# Mutating a minibinder against a DUF2690 domain-containing protein

The target was a DUF2690 domain-containing protein from the Rhizobium/Agrobacterium group, and the sequence used may represent a single domain. The binding site was mostly helical, combining nonpolar and charged side chains with a loop whose backbone was open to hydrogen bonding.

Target sequence: MRQVLALAIVAAMSSFAYAADWPPATDYLNGLEDCSASKQPGSCQYSRDVWVKEYGEAVKGEYQGQRNVAYCLSTGCHGAIRVNKMLGCAWRFVILESGHLSADSSDTSNLEYYCGPENVDKAERRAAEAQSRRMLKMLGI

Starting 81-residue minibinder: QELSAAVREIIKAVRELFKRNDGSAEVYQQLKKEALAQGLSRAEYRYLIRALLRLMSSSGRRRPPPRRDDDDDFDRRRAAR

Computed backbone of the complex, before any changes:
């Protein structure tokens, strides 16, 4: 009666390599630079120093890590992180749809702003919604 | 059964509240409060959130001035400034 478990384990190893399916955290670091060119080098360096940890928390479904990752993707976190506003918006959908008990009304305001026209156009917003569905699957949701 | 009925009632309340208010924040707070009070499953809660997101997406109302608490989150995560 363990045949179902064995098949699920094999499928999980090939399809559900959860942390392995997420891009490595270092792919997001702005590779052109130390923070000496930043207008706020201290904040830039802090963001670089904590990014791997915050990204690891985000892909494990931790609320605060997800907020910090979304923020850095939308803003660049003072030059530490390569900007990707579509993906930053996608994380805002993930945050709300994850059902975090810690989530509050600031998460709806942030979605409206970072998925709004000052950050992404309508086609990019639709792509972010689609991307968020894939990300939720990867989180096991 | 009560799960379906509860979800339907909350969706109706969310639609009515959304009609009366410009702010998705207030609707979210009420949705979360009611979902916890009714003991909805995580899947039911996500369904309600998706319904709210569809309403926010189809609304023609003006976007309010930005409210971005996230500018403070990294600082609260022990950023030294």
């Amino acid at each position: 009666m363990r045949q179902v478990l064995a098949l699920a384990i094999v499928a999980a190893m090939s399809s559900f390599a959860y942390a392995a399916d997420w891009p490595p955290a270092t792919d997001y670091l702005n590779g052109l630079e130390d923070c000496s060119a930043s207008k706020q080098p201290g904040s830039c360096q802090y963001s670089r120093d904590v990014w791997v940890k915050e990204y690891g928390e985000a892909v494990k479904g931790e609320y605060q890590g997800q907020r910090n990752v979304a923020y850095c993707l939308s803003t660049g976190c003072h030059g530490a992180i390569r900007v990707n506003k579509m993906l930053g918006c996608a994380w805002r959908f993930v945050i709300l749809e994850s059902g975090h008990l810690s989530a509050d009304s600031s998460d709806t305001s942030n979605l409206e702003y970072y998925c709004g026209p000052e950050n992404v156009d309508k086609a990019e917003r639709r792509a972010a919604e689609a991307q968020s569905r894939r990300m939720l699957k990867m989180l096991g949701i | 059964q009560e799960l379906s009925a509860a979800v339907r009632e909350i969706i109706k309340a969310v639609r009515e509240l959304f009609k009366r208010n410009d702010g998705s924040a207030e609707v979210y707070q009420q949705l979360k409060k009611e979902a916890l009070a009714q003991g909805l499953s995580r899947a039911e809660y996500r369904y309600l959130i998706r319904a709210l997101l569809r309403l926010m997406s189809s609304s023609g109302r003006r976007r309010p001035p930005p409210r971005r608490d996230d500018d403070d989150d990294f600082d609260r995560r022990r950023a030294a400034r």

All structures and effects described here were computed, with each design judged at its modelled interface, and none was measured.

In the starting model, the binder's second and third helices lay against the target from Phe93 to Glu112. Its fourth helix reached another patch, where binder Phe74 nestled among target residues including Tyr46, Val50 and Cys72. Each trial was compared with the parent sequence, meaning the best design up to that point.

## Trial 1: Ala37Arg/Leu53Val

Binder Ala37, in the second helix, had no lasting contact with the target, while Leu53, in the third, rested against target Phe93, Glu97 and Leu111. The pair was predicted to improve binding and entered the parent sequence.

Arg37 also stayed clear of the target. Val53 kept target Phe93 and Glu97 but exchanged Leu111 for Leu96, and binder Asp69 gained a salt bridge to target Arg67 and a hydrogen bond to Asn110. The shorter valine may have let the helix settle more snugly, although neither mutation was tested alone.

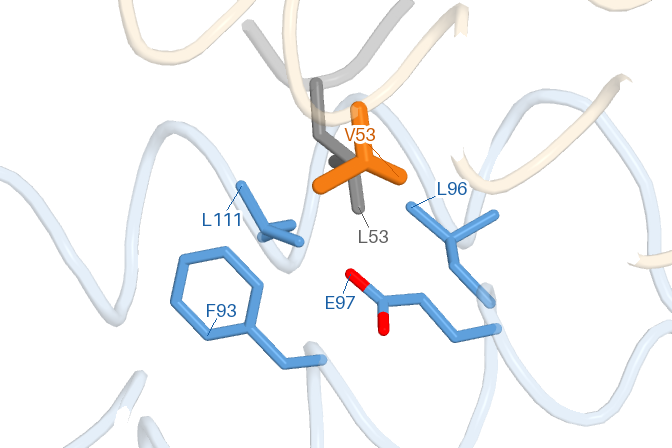
Leu53Val beside target Phe93, Leu96, Glu97 and Leu111, with the old side chain gray, the new one orange and the target's residues blue. Here and below, any dashes link polar atoms that lie close in one sampled model; the discussion ignores those that don't recur across predictions.

## Trial 2: Arg42Ser/Val53Tyr

In the third helix, binder Arg42 only grazed target Ser98 and Gly99, and Val53 sat against Phe93, Leu96 and Glu97. These mutations were predicted to impair binding severely and were discarded.

Ser42 lay out of contact, while Tyr53 met target Phe93 and Leu111 and hydrogen-bonded to Glu97. Binder Lys32 and Tyr45 gained bonds to the target backbone, but Tyr28 and Gln29 lost theirs to target Ala103 and Ser105. The bulky ring may have shifted the helices, though the serine could also have contributed.

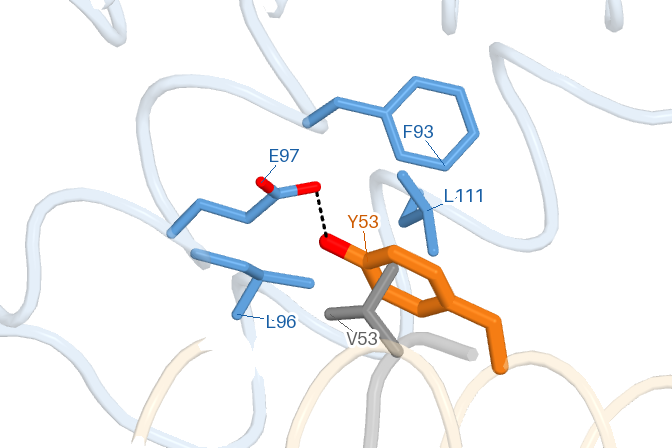
Val53Tyr with target Phe93, Leu96, Glu97 and Leu111.

## Trial 3: Asn21Gly

Binder Asn21 lay in the loop before the second helix, without a persistent target contact. Replacing it was predicted to improve binding, and Gly21 was carried forward.

The glycine made no contact either, and binder Asp69 lost its links to target Arg67 and Asn110, so the contacts did not explain the gain. Glycine adopts backbone angles that are difficult for other residues and may have eased the turn.

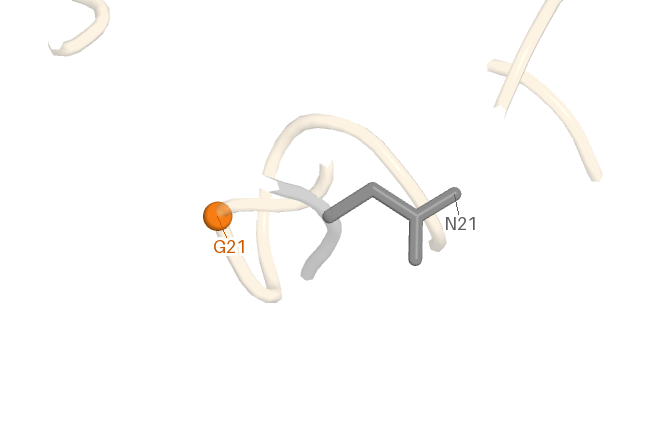
Asn21Gly, with no target residue near enough to be drawn.

## Trial 4: Arg50Lys/Val53Ile

Binder Arg50, in the third helix, lay along target Glu97 and hydrogen-bonded to its backbone, while Val53 touched Phe93, Leu96 and Glu97. Predicted binding was essentially unchanged, and the parent sequence stood.

Lys50 kept the packing without the hydrogen bond, and Ile53 had the same partners as valine. Preserving the positive charge and the branched nonpolar shape apparently sufficed.

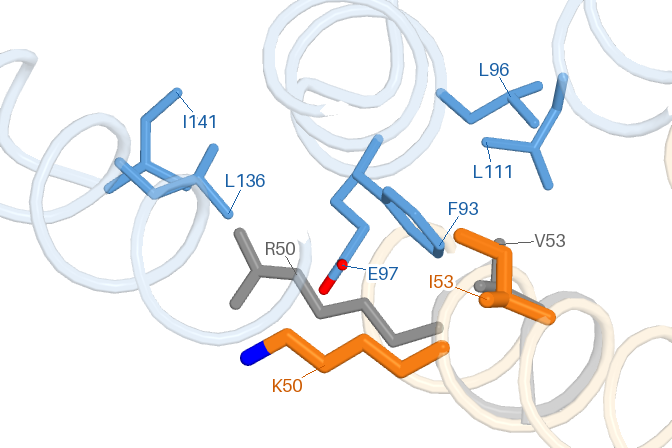
Arg50Lys/Val53Ile among target residues including Phe93, Leu96, Glu97 and Leu111.

## Trial 5: Ile49Val/Arg76Glu

Binder Ile49, in the third helix, leaned on target Leu96, and Arg76, in the fourth, sat near the like charge of target Arg67. The pair was predicted neither to improve nor to impair binding and was not kept.

Val49 still reached target Leu96, and Glu76 merely brushed Tyr46. Removing the apparent repulsion brought no evident benefit, perhaps because water already screened it.

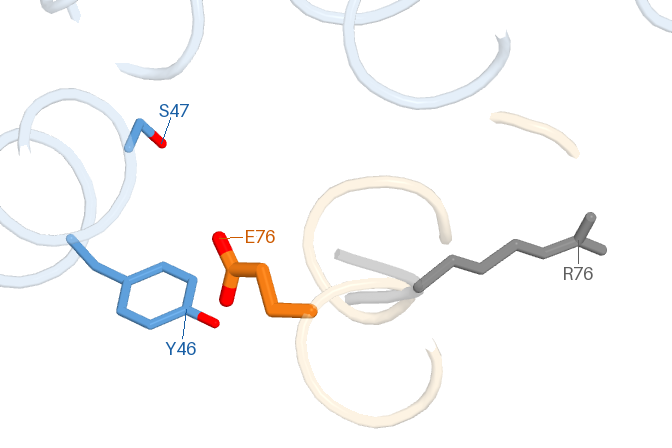
Arg76Glu near target Tyr46 and Ser47, with the old binder laid onto the new pose.

## Trial 6: Arg42Glu/Ile49Arg

In the parent sequence, binder Arg42 now touched target Leu101, and Ile49 touched Leu96. The double mutation was predicted to impair binding sharply and was dropped.

The variant could not be placed reliably on the target, so its contacts were unknown. Arg49 would have pushed a long, charged side chain against a leucine, a plausible cause, but the charge reversal at binder position 42 could not be excluded.

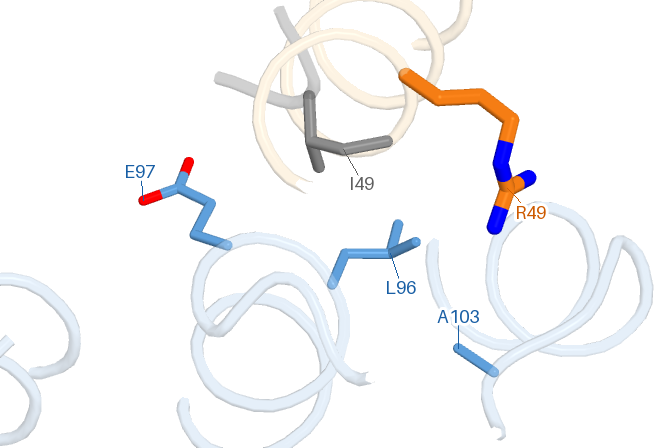
Ile49Arg near target Leu96, Glu97 and Ala103, with the variant laid onto the parent's pose.

## Trial 7: Arg42Gln/Ser59Arg

Binder Arg42 rested on target Leu101, whereas Ser59, in the loop after the third helix, had no regular partner. Together the mutations were predicted to improve binding, and both joined the parent sequence.

Gln42 only skimmed target Ser98 and Gly99, and Arg59 formed no lasting contact. Arginine was evidently dispensable at binder position 42, but the contacts revealed neither the source of the gain nor which mutation supplied it.

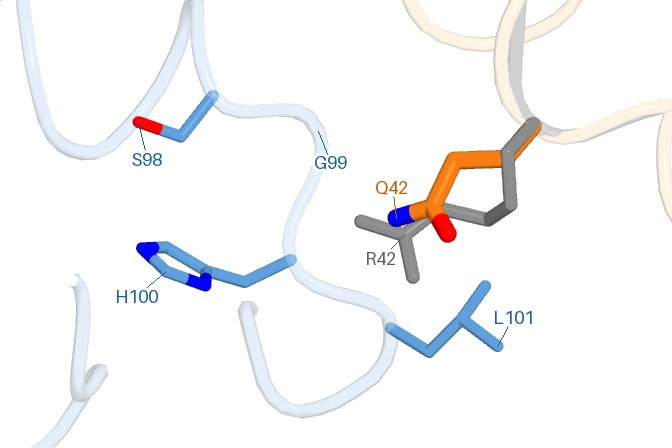
Arg42Gln beside target Ser98, Gly99, His100 and Leu101.

## Trial 8: Asp73Tyr

Binder Asp73, in the fourth helix, touched target Gln64 and formed a salt bridge with target Arg67. Tyrosine was predicted to leave binding much as it was and was not adopted.

The ring moved to target Tyr71, and binder Arg81 lost contact with target Tyr46. Either the aromatic contact compensated, or the salt bridge had contributed little.

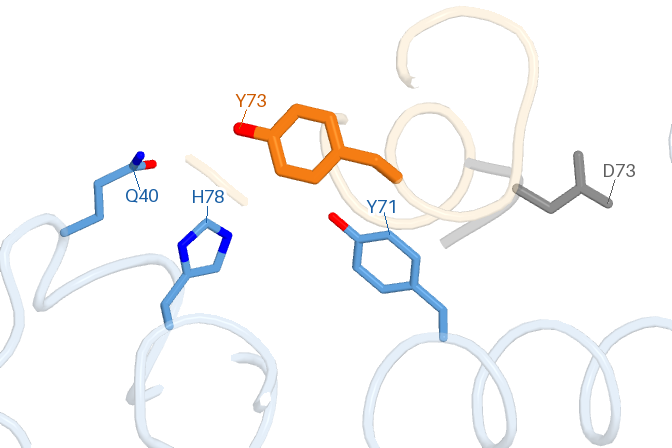
Asp73Tyr near target Gln40, Tyr71 and His78, with the old binder laid onto the new pose.

## Trial 9: Asp70Glu/Asp73Arg

Binder Asp70, in the loop before the fourth helix, had no stable partner, while Asp73 paired with target Arg67. No appreciable change in binding was predicted, so the parent sequence remained.

Glu70 stayed unengaged. Arg73 lay close to the like-charged target Arg67 but bridged to Asp104. Binder Ala25 gained a backbone hydrogen bond to target Thr108, while binder Arg77 lost its bridge to target Glu54. With both charges nearby, this surface seemed able to accommodate either sign.

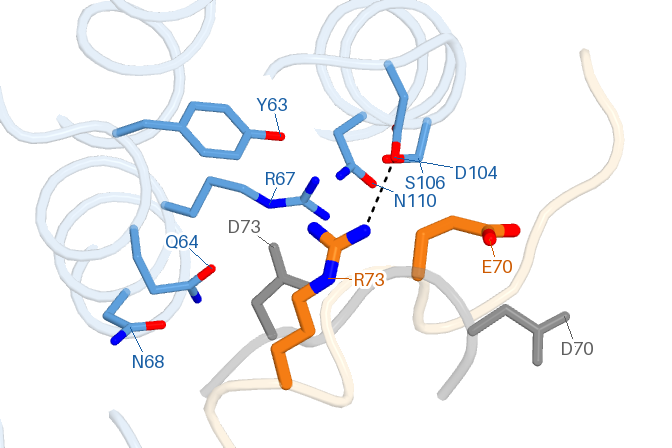
Asp70Glu/Asp73Arg among target residues including Gln64, Arg67, Asp104 and Asn110.

## Trial 10: Arg46Phe

Binder Arg46, in the third helix, hydrogen-bonded to the backbone of target Ser98 and lay against that residue and Ile141. This single mutation was predicted to impair binding greatly and was rejected.

Phe46 touched target Ser98, Gly99 and Ile141 but could not donate the hydrogen bond, and binder Arg50 also lost its bond to the target Glu97 backbone. Backbone carbonyls at the end of the target helix probably favored a positively charged donor, which nonpolar packing could not replace.

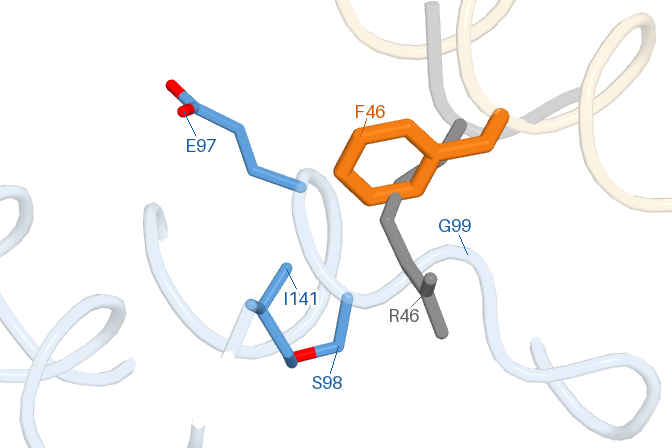
Arg46Phe with target Glu97, Ser98, Gly99 and Ile141.

## Trial 11: Ile49Leu/Pro64Lys

Binder Ile49 contacted target Leu96, and Pro64, in the long loop, had no consistent contact. The prediction was for about equal binding, and neither mutation was retained.

Leu49 lightly touched target Leu96, Glu97 and Gly99, and Lys64 stayed free. Binder Arg50 lost its bond to the target Glu97 backbone, and binder Arg81 left target Tyr46. Binder position 49 appeared to accept several aliphatic shapes.

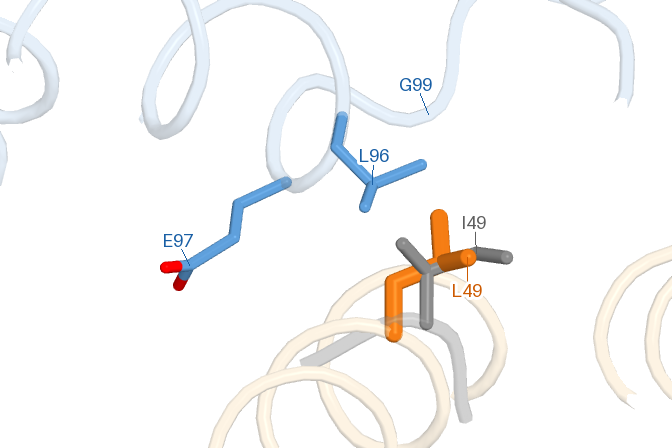
Ile49Leu beside target Leu96, Glu97 and Gly99.

## Trial 12: Leu36Ile/Asp73Asn

Binder Leu36, in the second helix, made glancing contact with target Leu101, and Asp73 engaged target Gln64 and Arg67. The pair was predicted to make little difference to binding and was set aside.

Neither new residue held on to the target, and binder Arg81 again left target Tyr46. With no replacement contact this time, the result suggested that the Asp73 salt bridge mattered little.

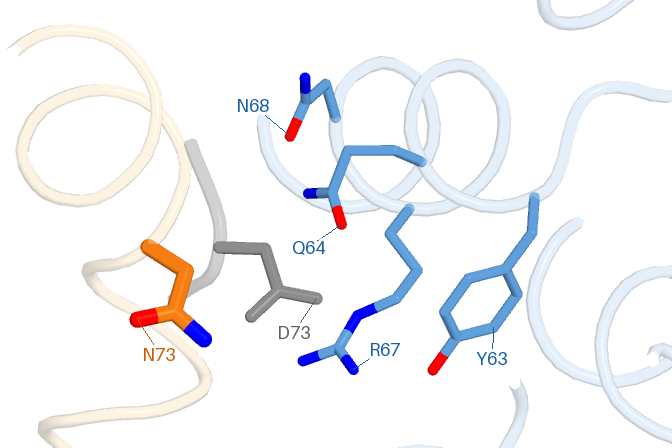
Asp73Asn near target Tyr63, Gln64, Arg67 and Asn68.

## Trial 13: Lys32Ile/Arg77Val

Binder Lys32, in the second helix, hydrogen-bonded to the backbone of target Leu101 and Ala103. Binder Arg77, in the fourth, bridged to target Glu54, touched Gln64 and lay near the like-charged Lys53. The mutations were predicted to impair binding heavily and were not kept.

No trustworthy arrangement of the complex emerged. Isoleucine could not have supplied lysine's hydrogen bonds, nor valine the salt bridge, and this trial could not separate the two losses.

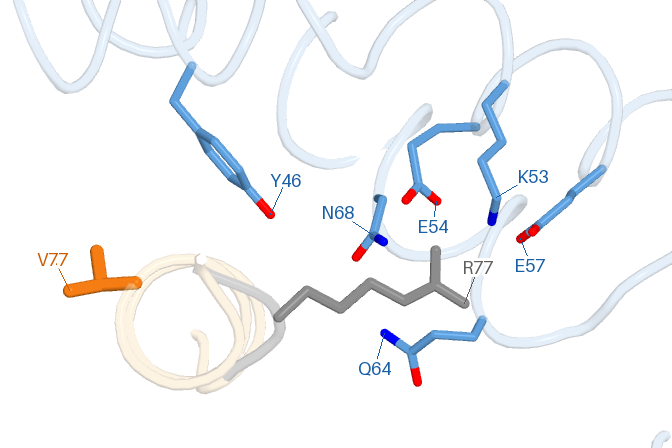
Arg77Val near target residues including Lys53, Glu54 and Gln64, with the variant laid onto the parent's pose.

## Trial 14: Ser41Thr

Binder Ser41, in the loop before the third helix, did not engage the target. Its mutation was predicted to be neutral for binding, leaving the parent sequence in place.

Thr41 was equally detached, as might be expected of a conservative change outside the interface.

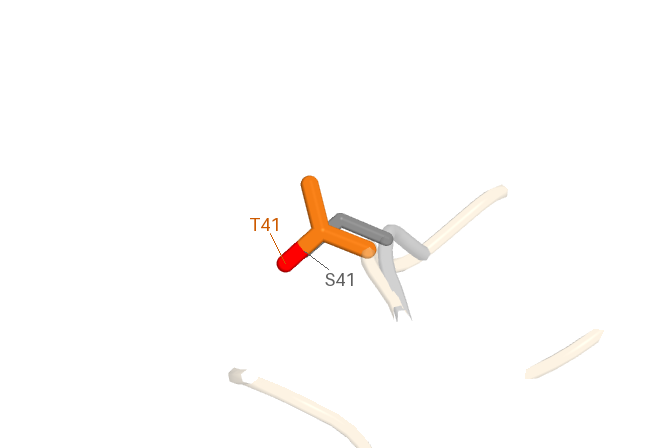
Ser41Thr, with no target residue within drawing range.

## Trial 15: Arg77Phe

Binder Arg77 paired with target Glu54, beside Lys53 and Gln64. With phenylalanine there, predicted binding stayed about level, and the mutation was not carried forward.

Phe77 lay against target Tyr46, Val50, Glu54 and Asn68, and its backbone hydrogen-bonded to Tyr46. Binder Asp73 also reached target Tyr71. The salt bridge was therefore replaceable, which cast suspicion on Lys32Ile in trial 13, although a small valine might not have compensated as the ring did.

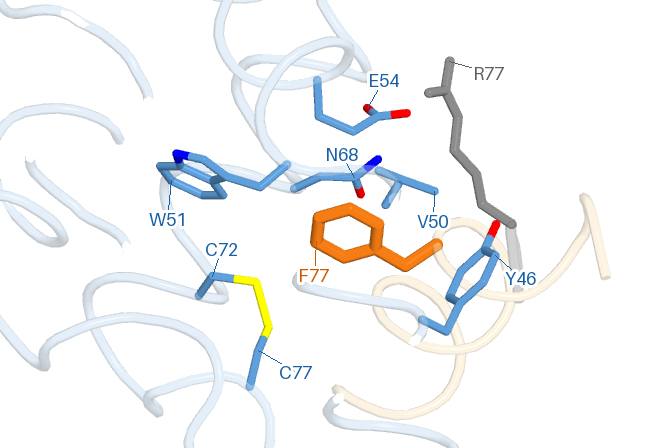
Arg77Phe among target residues including Tyr46, Val50, Glu54 and Asn68.

## Trial 16: Lys32Leu/Arg78Ile

Binder Lys32 bonded to the backbone of target Leu101 and Ala103, and Arg78, in the fourth helix, rested on target Tyr46. A large impairment of binding was predicted, and the pair was discarded.

Ile78 preserved the contact with target Tyr46, but Leu32 lost touch with the target. Binder Gln29 released target Ser105, and binder Arg46 lost its bond to target Ser98, although binder Arg50 gained a salt bridge to target Glu97. Lys32 probably anchored this region, but it was never mutated alone.

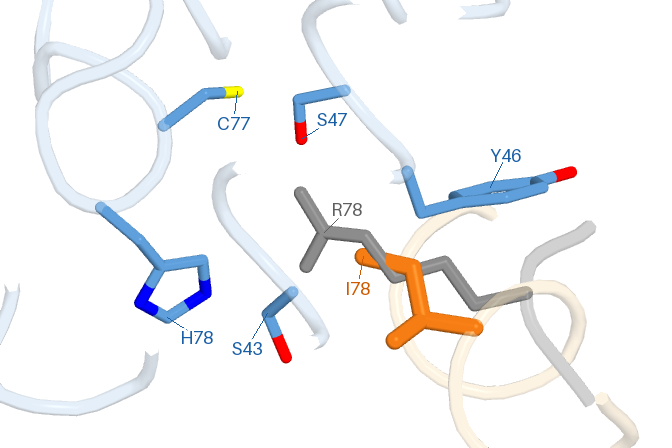
Arg78Ile near target Ser43, Tyr46, Ser47, Cys77 and His78.

## Trial 17: Tyr45Arg/Arg78Asn

Binder Tyr45, in the third helix, covered target Gly99, and Arg78 lay against target Tyr46. The combination was predicted to impair binding substantially, so the parent sequence stood.

Asn78 kept its contact, whereas Arg45 only brushed target Gly99 and Leu101. Binder Val53 slipped off target Glu97, and binder Arg50 traded its backbone bond there for a salt bridge. Binder Asp70 gained contacts with target Arg92 and Asn110. A flat ring probably suited the exposed glycine better, though Arg78 was replaced in both this trial and the previous one and may also have mattered.

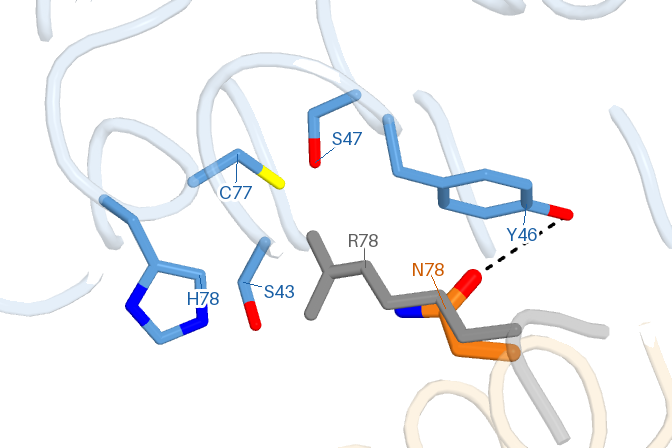
Arg78Asn near target Ser43, Tyr46, Ser47, Cys77 and His78.

## The final design

The best design, from trial 7, carried Asn21Gly/Ala37Arg/Arg42Gln/Leu53Val/Ser59Arg. It was predicted to bind far better than the starting design, with a confidently modelled interface.

Final sequence: QELSAAVREIIKAVRELFKRGDGSAEVYQQLKKEALRQGLSQAEYRYLIRALVRLMSSRGRRRPPPRRDDDDDFDRRRAAR

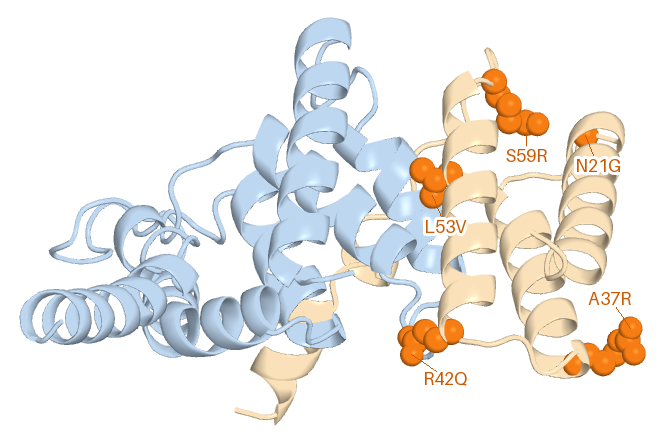
The final complex, with the target pale blue, the binder pale orange and side chains that differ from the start shown as orange spheres.

## What the target wanted from a binder

The predictions favored hydrogen-bond donors facing the target backbone from Ser98 to Ala103. Binder Arg46 had the clearest support, and Lys32 was implicated by paired mutations. Nonpolar replacements at either position were best avoided.

Beside target Phe93 and Leu96, the models favored aliphatic side chains: isoleucine, valine or leucine at binder position 49, and valine or isoleucine at 53. They also favored keeping binder Tyr45 over target Gly99. Arginine at 45 or 49 and tyrosine at 53 accompanied large predicted losses, always alongside another mutation. Binder position 50 accepted arginine or lysine, and glutamine was the best-supported choice at 42.

Binder Tyr28, Gln29, Met56 and Phe74 also formed part of the modelled interface but were never varied. In the fourth helix, the salt bridges from binder positions 73 and 77 were replaceable, while keeping Arg78 remained the cautious choice. Overall, the predictions favored preserving the backbone hydrogen bonds and nonpolar core, together with Gly21, Arg37 and Arg59, which came with the gains despite making no lasting contact with the target.